Scientist: The target is an NlpC/P60 family protein from Zoogloea, possibly a single domain of it: MNPEDGHAANFARKMSSVTSSEYANLSGMMCWDAVMYCALKAGIIDQKKFDRLRGDQDLVALTDFAVAGPNAMYRLEPGNVIDFFEGAQIVHAMLCVGRGLAAGNKNDCVGVGHWVGWEILDLSNSLAWQAAAPDTISAPSPTHGTRLLLVRRCPISYLAYK

The starting minibinder is: MRRRRFFSRAEAKEFIRKLRKMSADSLIIFLANLAESIENYGYYDDDYDSYKEAYKLIAKVLIEKLSA

Modelled complex:
Amino acid sequence: MNPEDGHAANFARKMSSVTSSEYANLSGMMCWDAVMYCALKAGIIDQKKFDRLRGDQDLVALTDFAVAGPNAMYRLEPGNVIDFFEGAQIVHAMLCVGRGLAAGNKNDCVGVGHWVGWEILDLSNSLAWQAAAPDTISAPSPTHGTRLLLVRRCPISYLAYK
Amino acid sequence: MRRRRFFSRAEAKEFIRKLRKMSADSLIIFLANLAESIENYGYYDDDYDSYKEAYKLIAKVLIEKLSA
């Protein structure tokens, strides 16, 4: 594991308190921008690259590996970006902080959590994982209806190559 | 993304409770980032009115703190 993956995860976890120094920054950003901000603070990308990538969810999309169910999510290493896709369209991004937990903003997109506020959710136990399609969740949302989302992951350090 | 999202009464109460724990400096930063998100996504974004609603609640709590 690249040490910077762990640094990004530690930052993400530490800043989930409403009194932490970066909570307000993260909570005001779109989900993928906030994940990239964790990469910036971990030294994976520099400010120029962050400025170029922000606001472009297609550039953030990392599709390397399926997350096949709650056990795979629980075992996922800290510092993996978790991307959620409806078909080919990225819908949401979060950052794994270990033991099935992930940090994100606007998390109601995945059927749990809040639409604003940097928070940690237990994805292994809270998502509606589909038995017939193991890398898929059902995401009921009051604003979007029920969506089927593919779950993918990639180490956040891969943003260095974007 | 198409649907507009508004705070329920319970969601607003919980959000305000969190905001009251934050410093005025943090609330200013939160407002600045929300304003930037609003500009980046425009009024066609499903979340546009939601961000404006969050902005108004944060501003309300900031005014309370500055008036204390």
């Amino acid at each position: 594991m690249n040490p910077e993956d762990g640094h990004a995860a530690n930052f993400a976890r530490k800043m989930s308190s409403v009194t932490s120094s970066e909570y307000a920054n993260l909570s005001g950003m779109m989900c993928w921008d906030a994940v990239m901000y964790c990469a910036l603070k971990a030294g994976i990308i520099d400010q120029k690259k962050f400025d170029r990538l922000r606001g472009d969810q297609d550039l953030v999309a990392l599709t390397d590996f399926a997350v096949a169910g709650p056990n795979a999510m629980y075992r996922l290493e800290p510092g993996n970006v978790i991307d959620f896709f409806e078909g080919a369209q990225i819908v949401h991004a979060m950052l794994c902080v270990g033991r099935g937990l992930a940090a994100g903003n606007k998390n109601d997109c995945v059927g749990v959590g809040h639409w604003v506020g940097w928070e940690i959710l237990d994805l292994s136990n809270s998502l509606a994982w589909q038995a017939a399609a193991p890398d898929t969740i059902s995401a009921p949302s009051p604003t979007h209806g029920t969506r089927l989302l593919l779950v993918r992951r990639c180490p956040i350090s891969y943003l260095a190559y974007k | 993304m198409r649907r507009r999202r508004f705070f329920s009464r319970a969601e607003a109460k919980e959000f305000i409770r969190k905001l009251r724990k934050m410093s005025a400096d943090s609330l200013i930063i939160f407002l600045a980032n929300l304003a930037e998100s609003i500009e980046n996504y425009g009024y066609y974004d499903d979340d546009y009115d939601s961000y404006k609603e969050a902005y108004k609640l944060i501003a309300k709590v900031l005014i309370e703190k500055l008036s204390a």

Where do they meet?

Colleague: The binder's second helix lies along target A24 to W32 and reaches target R54. Its third helix meets target K106 and W115, and its first touches target V18 and V116. All structures and all verdicts on binding here are computed, not measured.

Scientist: Each variant mutates the best binder so far, the incumbent. Is binding lost with F30I?

Colleague: Yes, predicted binding falls sharply. In the second helix, binder F30 rests against target A24, S27, G28 and V116. With isoleucine, the binder has no reliable placement. A shorter, branched side chain probably cannot cover that patch as a flat ring does.

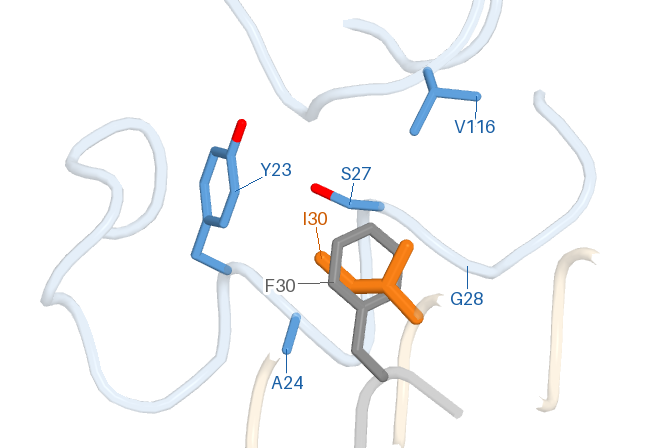
F30I beside target A24, S27, G28 and V116, with the old side chain gray, the new one orange and target residues blue. Here and below, any dashes link polar atoms that lie close in one sampled model; the discussion ignores those that don't recur across predictions.

Scientist: Is F7W, F30L, Y41F and A54Y together beneficial, detrimental or neutral?

Colleague: Strongly detrimental, by prediction. Of the old ring's partners, binder L30 keeps only target S27. Binder F41, lacking a hydroxyl, loses the hydrogen bond to target W32, and binder W7 leaves target W115. Binder Y54 gains a hydrogen bond to that tryptophan's backbone, apparently too little to compensate.

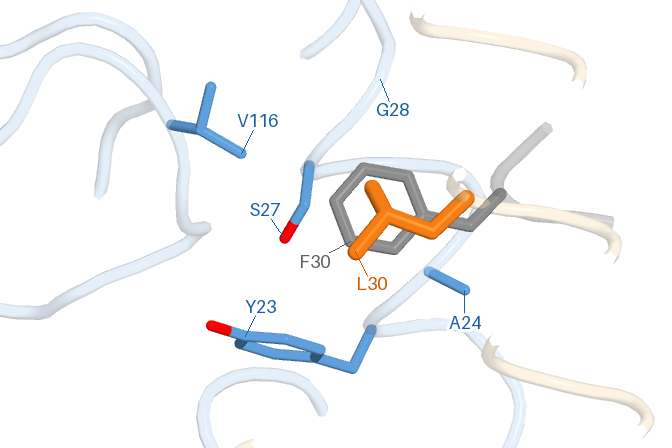
F30L beside target A24, S27, G28 and V116.

Scientist: How would affinity compare with R3M, R5L and S37R?

Colleague: It is expected to be lower. The binder's N-terminal loop gives up contacts with target T143 and W115 and a salt bridge to target D108. Binder R37 touches target M30, but loses serine's hydrogen bond to the target G28 backbone.

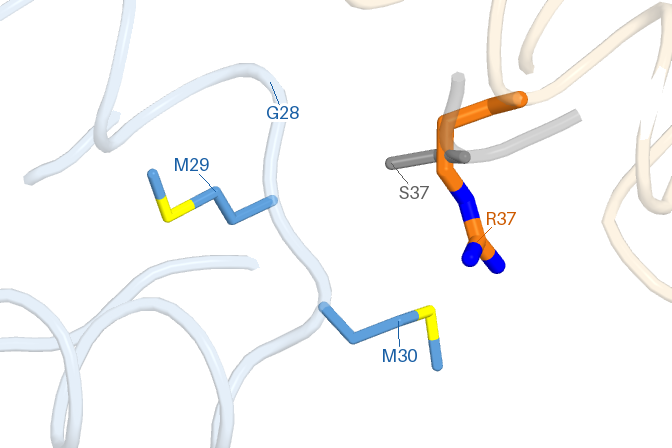
S37R near target G28, M29 and M30.

Scientist: Do S26I, I29W, E36F and Y41F cost binding?

Colleague: Yes, heavily in the prediction, and no dependable pose emerges. All lie in the second helix. They remove the groups that form a salt bridge with target R54 and a hydrogen bond with target W32, and add bulk near target A24. Any of these could matter.

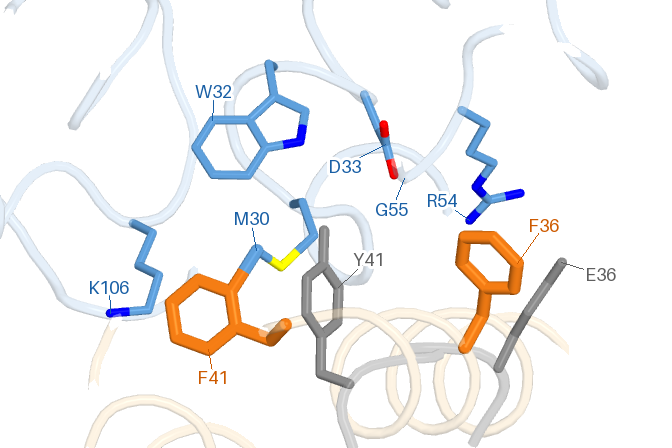
Y41F and E36F near target M30, W32 and R54.

Scientist: What label fits R2K, F30Y, N33V and Y51F?

Colleague: Detrimental, with a large predicted drop. The pose is too uncertain to read new contacts. Valine cannot make binder N33's hydrogen bond to target N25 and suits helices poorly, but both aromatic swaps also alter the interface, so the cause stays open.

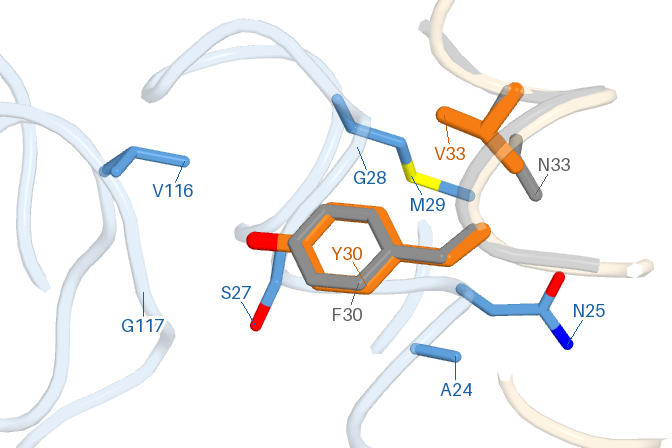
F30Y and N33V near target N25, G28 and V116, with the variant laid onto the earlier design's pose.

Scientist: Imagine the incumbent with F30G, L34A, S50A and A54E.

Colleague: Its modelled affinity is lower. Binder G30 and A34 only graze target G28, while binder A50 stays against target W115. Binder E54 gains a salt bridge to target K106, but binder D47 loses its own. The thinner packing plausibly contributes.

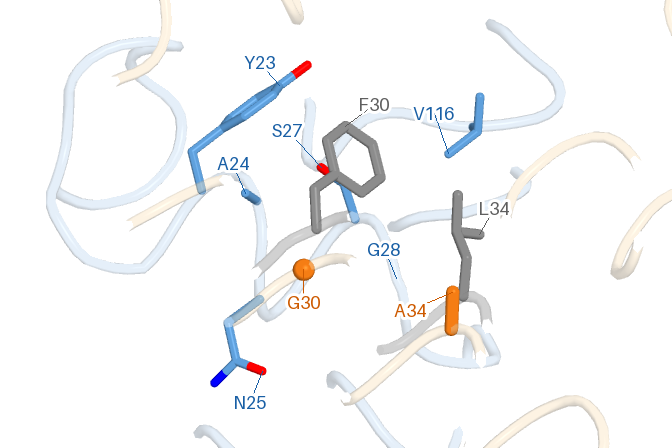
F30G and L34A near target A24, S27 and G28.

Scientist: Is binding lost with D47Y?

Colleague: No, it is predicted to improve. This third-helix position trades its salt bridge with target K106 for packing against target D108 and W115, plus a hydrogen bond to that aspartate. A broad ring with a polar tip seems worth more here than an exposed charge pair. D47Y is carried forward.

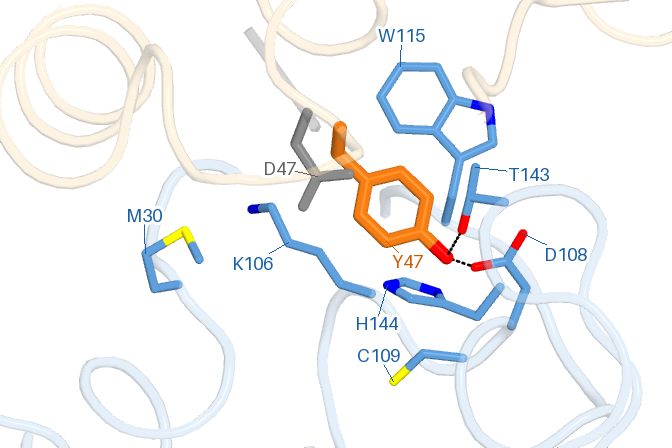
D47Y among target K106, D108 and W115.

Scientist: How would you label R4F, S26G, F30R and D46L?

Colleague: Severely detrimental in the model, which finds no convincing pose. Arginine puts a charge where binder F30's ring sat, leucine cannot keep binder D46's hydrogen bond to target H144, and glycine may loosen the second helix. Their effects cannot be separated.

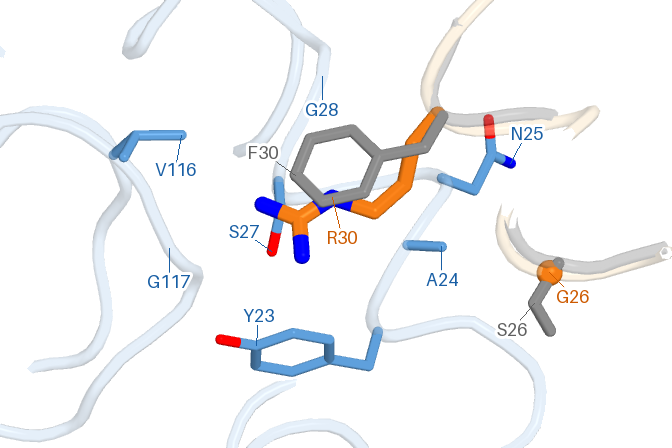
F30R and S26G near target A24, S27 and V116, with the variant laid onto the earlier design's pose.

Scientist: Suppose only S50N differs.

Colleague: Predicted affinity is comparable. Both small polar side chains lean on target W115 from the third helix, and contacts shift elsewhere to little net effect. The incumbent stays.

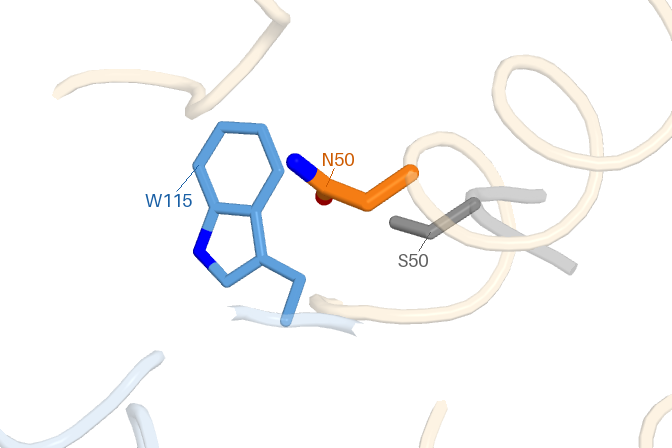
S50N beside target W115.

Scientist: Does L34A alone weaken binding?

Colleague: Yes, computed binding declines. Leucine reaches target G28 and alanine does not. Binder Y41 also loses packing on target W32 and its hydrogen bond to the target G55 backbone, so the leucine may help seat the whole second helix.

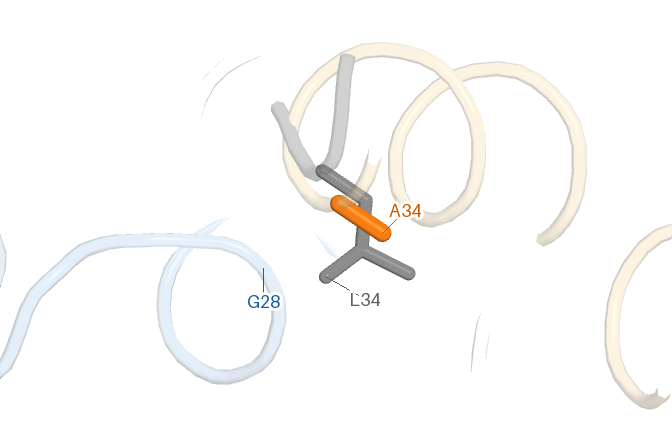
L34A beside target G28.

Scientist: Choose a label for E11A, F30Y and Y43G.

Colleague: Beneficial, as predicted, and all are carried forward. Binder Y30 covers the same target A24, S27, G28 and V116, while binder positions 11 and 43 make no lasting contact before or after. Binder Y47 exchanges its hydrogen bond to target D108 for packing on target K106 and C109. The contacts do not reveal which mutation helps.

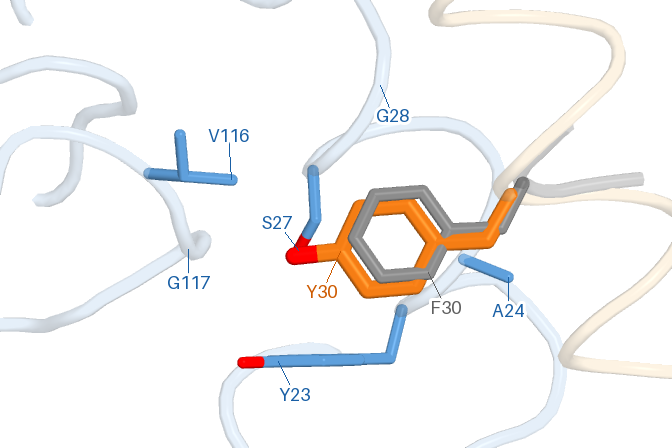
F30Y beside target A24, S27, G28 and V116.

Scientist: How would affinity compare with K21L?

Colleague: It is expected to be roughly unchanged, so lysine stays. Either residue touches target V18 from the first helix, suggesting that a hydrocarbon stretch suffices and the charge matters little.

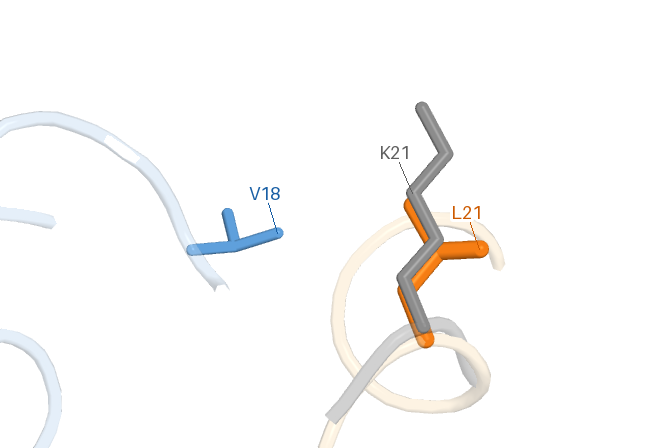
K21L beside target V18.

Scientist: Is binding lost with R2K, I29T, N40L and Y51F?

Colleague: No, the prediction is a gain, making this the incumbent. Binder L40 newly packs against target R54, and binder T29 keeps target A24 but not N25. Binder F51 gives up hydrogen bonds to target N105 and the target M29 backbone, yet still contacts target M29, M30, K106 and V116. Binder K2 stays clear, and binder Y47 gains a hydrogen bond to the target V91 backbone. No single mutation can claim the credit.

R2K, F30Y and Y51F are now all in the incumbent, which casts suspicion on N33V in their earlier combination, although the background differs.

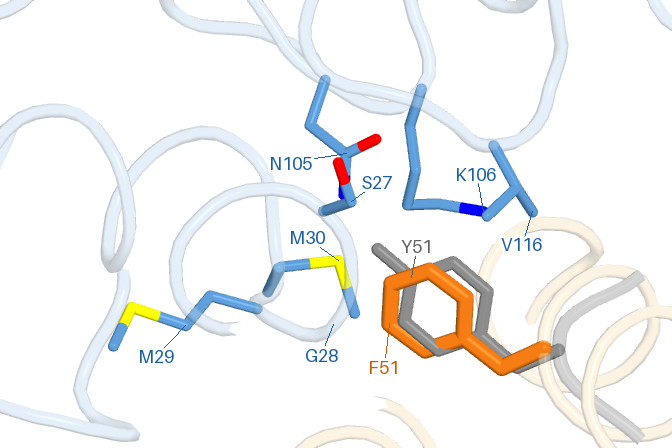
Y51F among target M29, M30, K106 and V116.

Scientist: Which label suits K21S, Y48W and F51I?

Colleague: Detrimental, in the model. Binder I51 loses the ring's contacts, including both target methionines, binder S21 only brushes target V18, and binder W48 remains off the interface. The missing ring is the likeliest cause.

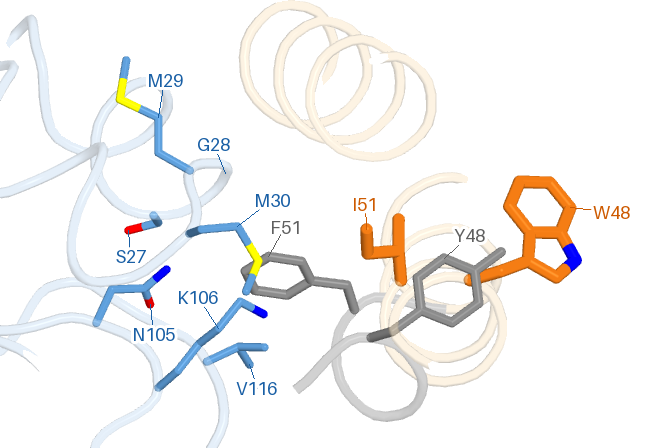
F51I and Y48W, with target M29, M30, K106 and V116.

Scientist: Picture a variant with L40R, Y41H, F51D and A54H.

Colleague: Its predicted affinity is lower. Binder R40 brings a like charge near target R54. Binder H41 loses tyrosine's packing and hydrogen bonds around target W32, D33 and G55. Binder D51 replaces broad packing with a salt bridge to target K106, while binder H54 keeps touching target V116.

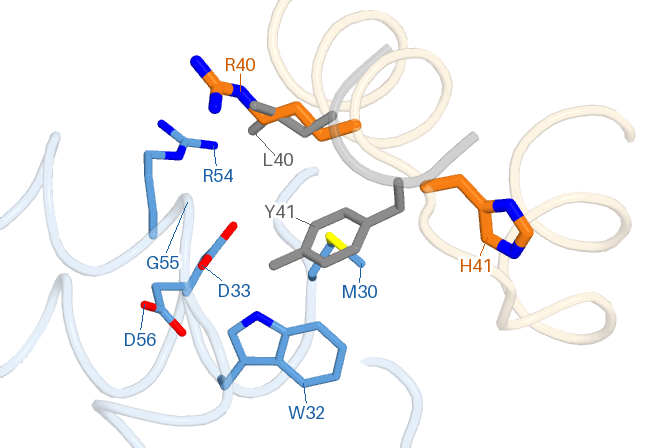
Y41H and L40R near target W32, D33, R54 and G55.

Scientist: Does F51P reduce binding?

Colleague: Yes, modelled binding declines. Proline leaves the target methionines and scarcely reaches target K106 and W115. Binder Y47 loses contacts too. Lost ring packing and a distorted third helix could both contribute.

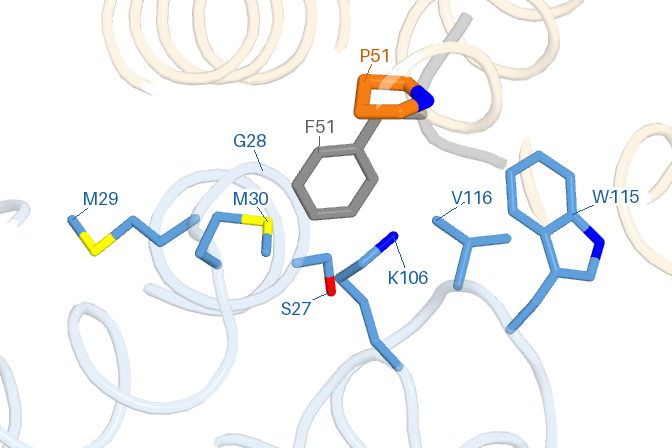
F51P near target M29, M30, K106 and W115.

Scientist: And the label for F6I, K18L, Y30F and S37F?

Colleague: Detrimental, by a wide predicted margin. Binder F30 and L18 keep their positions' contacts, but binder I6 nearly lets go of target W115. Binder F37 swaps the hydrogen bond to target G28 for contact with target M30, and binder E36 and L40 lose packing on target R54. Bulk at binder position 37 may displace the helix, though that is untested alone.

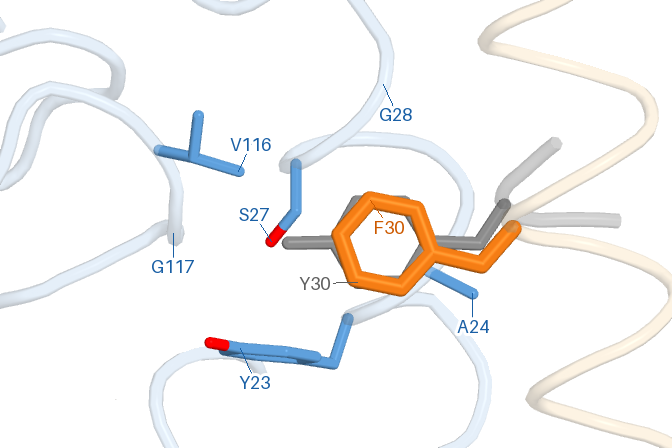
Y30F beside target A24, S27, G28 and V116.

Scientist: How would R4E, N33L, E36D and S50L compare?

Colleague: Lower in expected affinity. The leucines add packing but forfeit hydrogen bonds, binder position 33's to target N25 and position 50's to target K106. The shorter binder D36 loses the salt bridge to target R54, and binder E4 makes no stable contact. Extra nonpolar contact apparently does not replace those polar pairings.

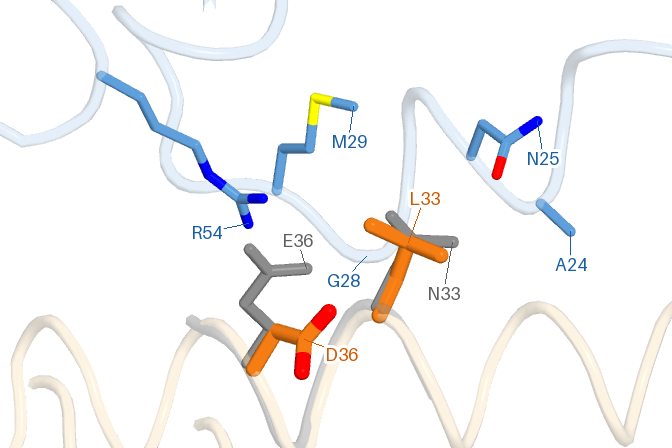
N33L and E36D near target N25, G28 and R54.

Scientist: Which design is best overall?

Colleague: The one carrying R2K, E11A, I29T, F30Y, N40L, Y43G, D47Y and Y51F. It is predicted to bind far better than the start, with a confidently modelled interface: MKRRRFFSRAAAKEFIRKLRKMSADSLITYLANLAESIELYGGYDDYYDSFKEAYKLIAKVLIEKLSA

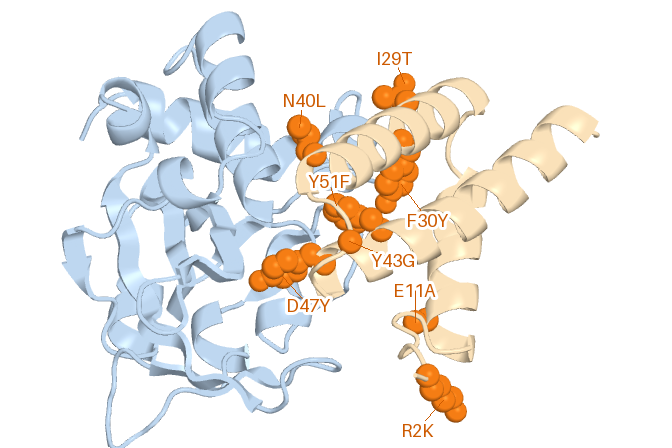
The final complex, with the target pale blue, the binder pale orange and side chains that differ from the start as orange spheres.

Scientist: So what does this target want?

Colleague: The predictions favor aromatic rings at binder position 30, over target A24 to G28 and V116, and at position 51, against target M29, M30 and K106. They favor tyrosine at binder position 47, near target K106 and C109, and leucine at 34, against target G28.

With less certainty, because these changed only in groups, they favor binder Y41 bonding around target W32, binder N33 pairing with target N25, a small binder S37 at the target G28 backbone, and binder E36 and L40 against target R54. Binder positions 21 and 50 tolerate modest swaps.

Predicted binding suffers in variants that strip those rings, shorten binder L34, crowd binder position 37, put positive charge beside target R54, or make the second helix's polar contacts nonpolar.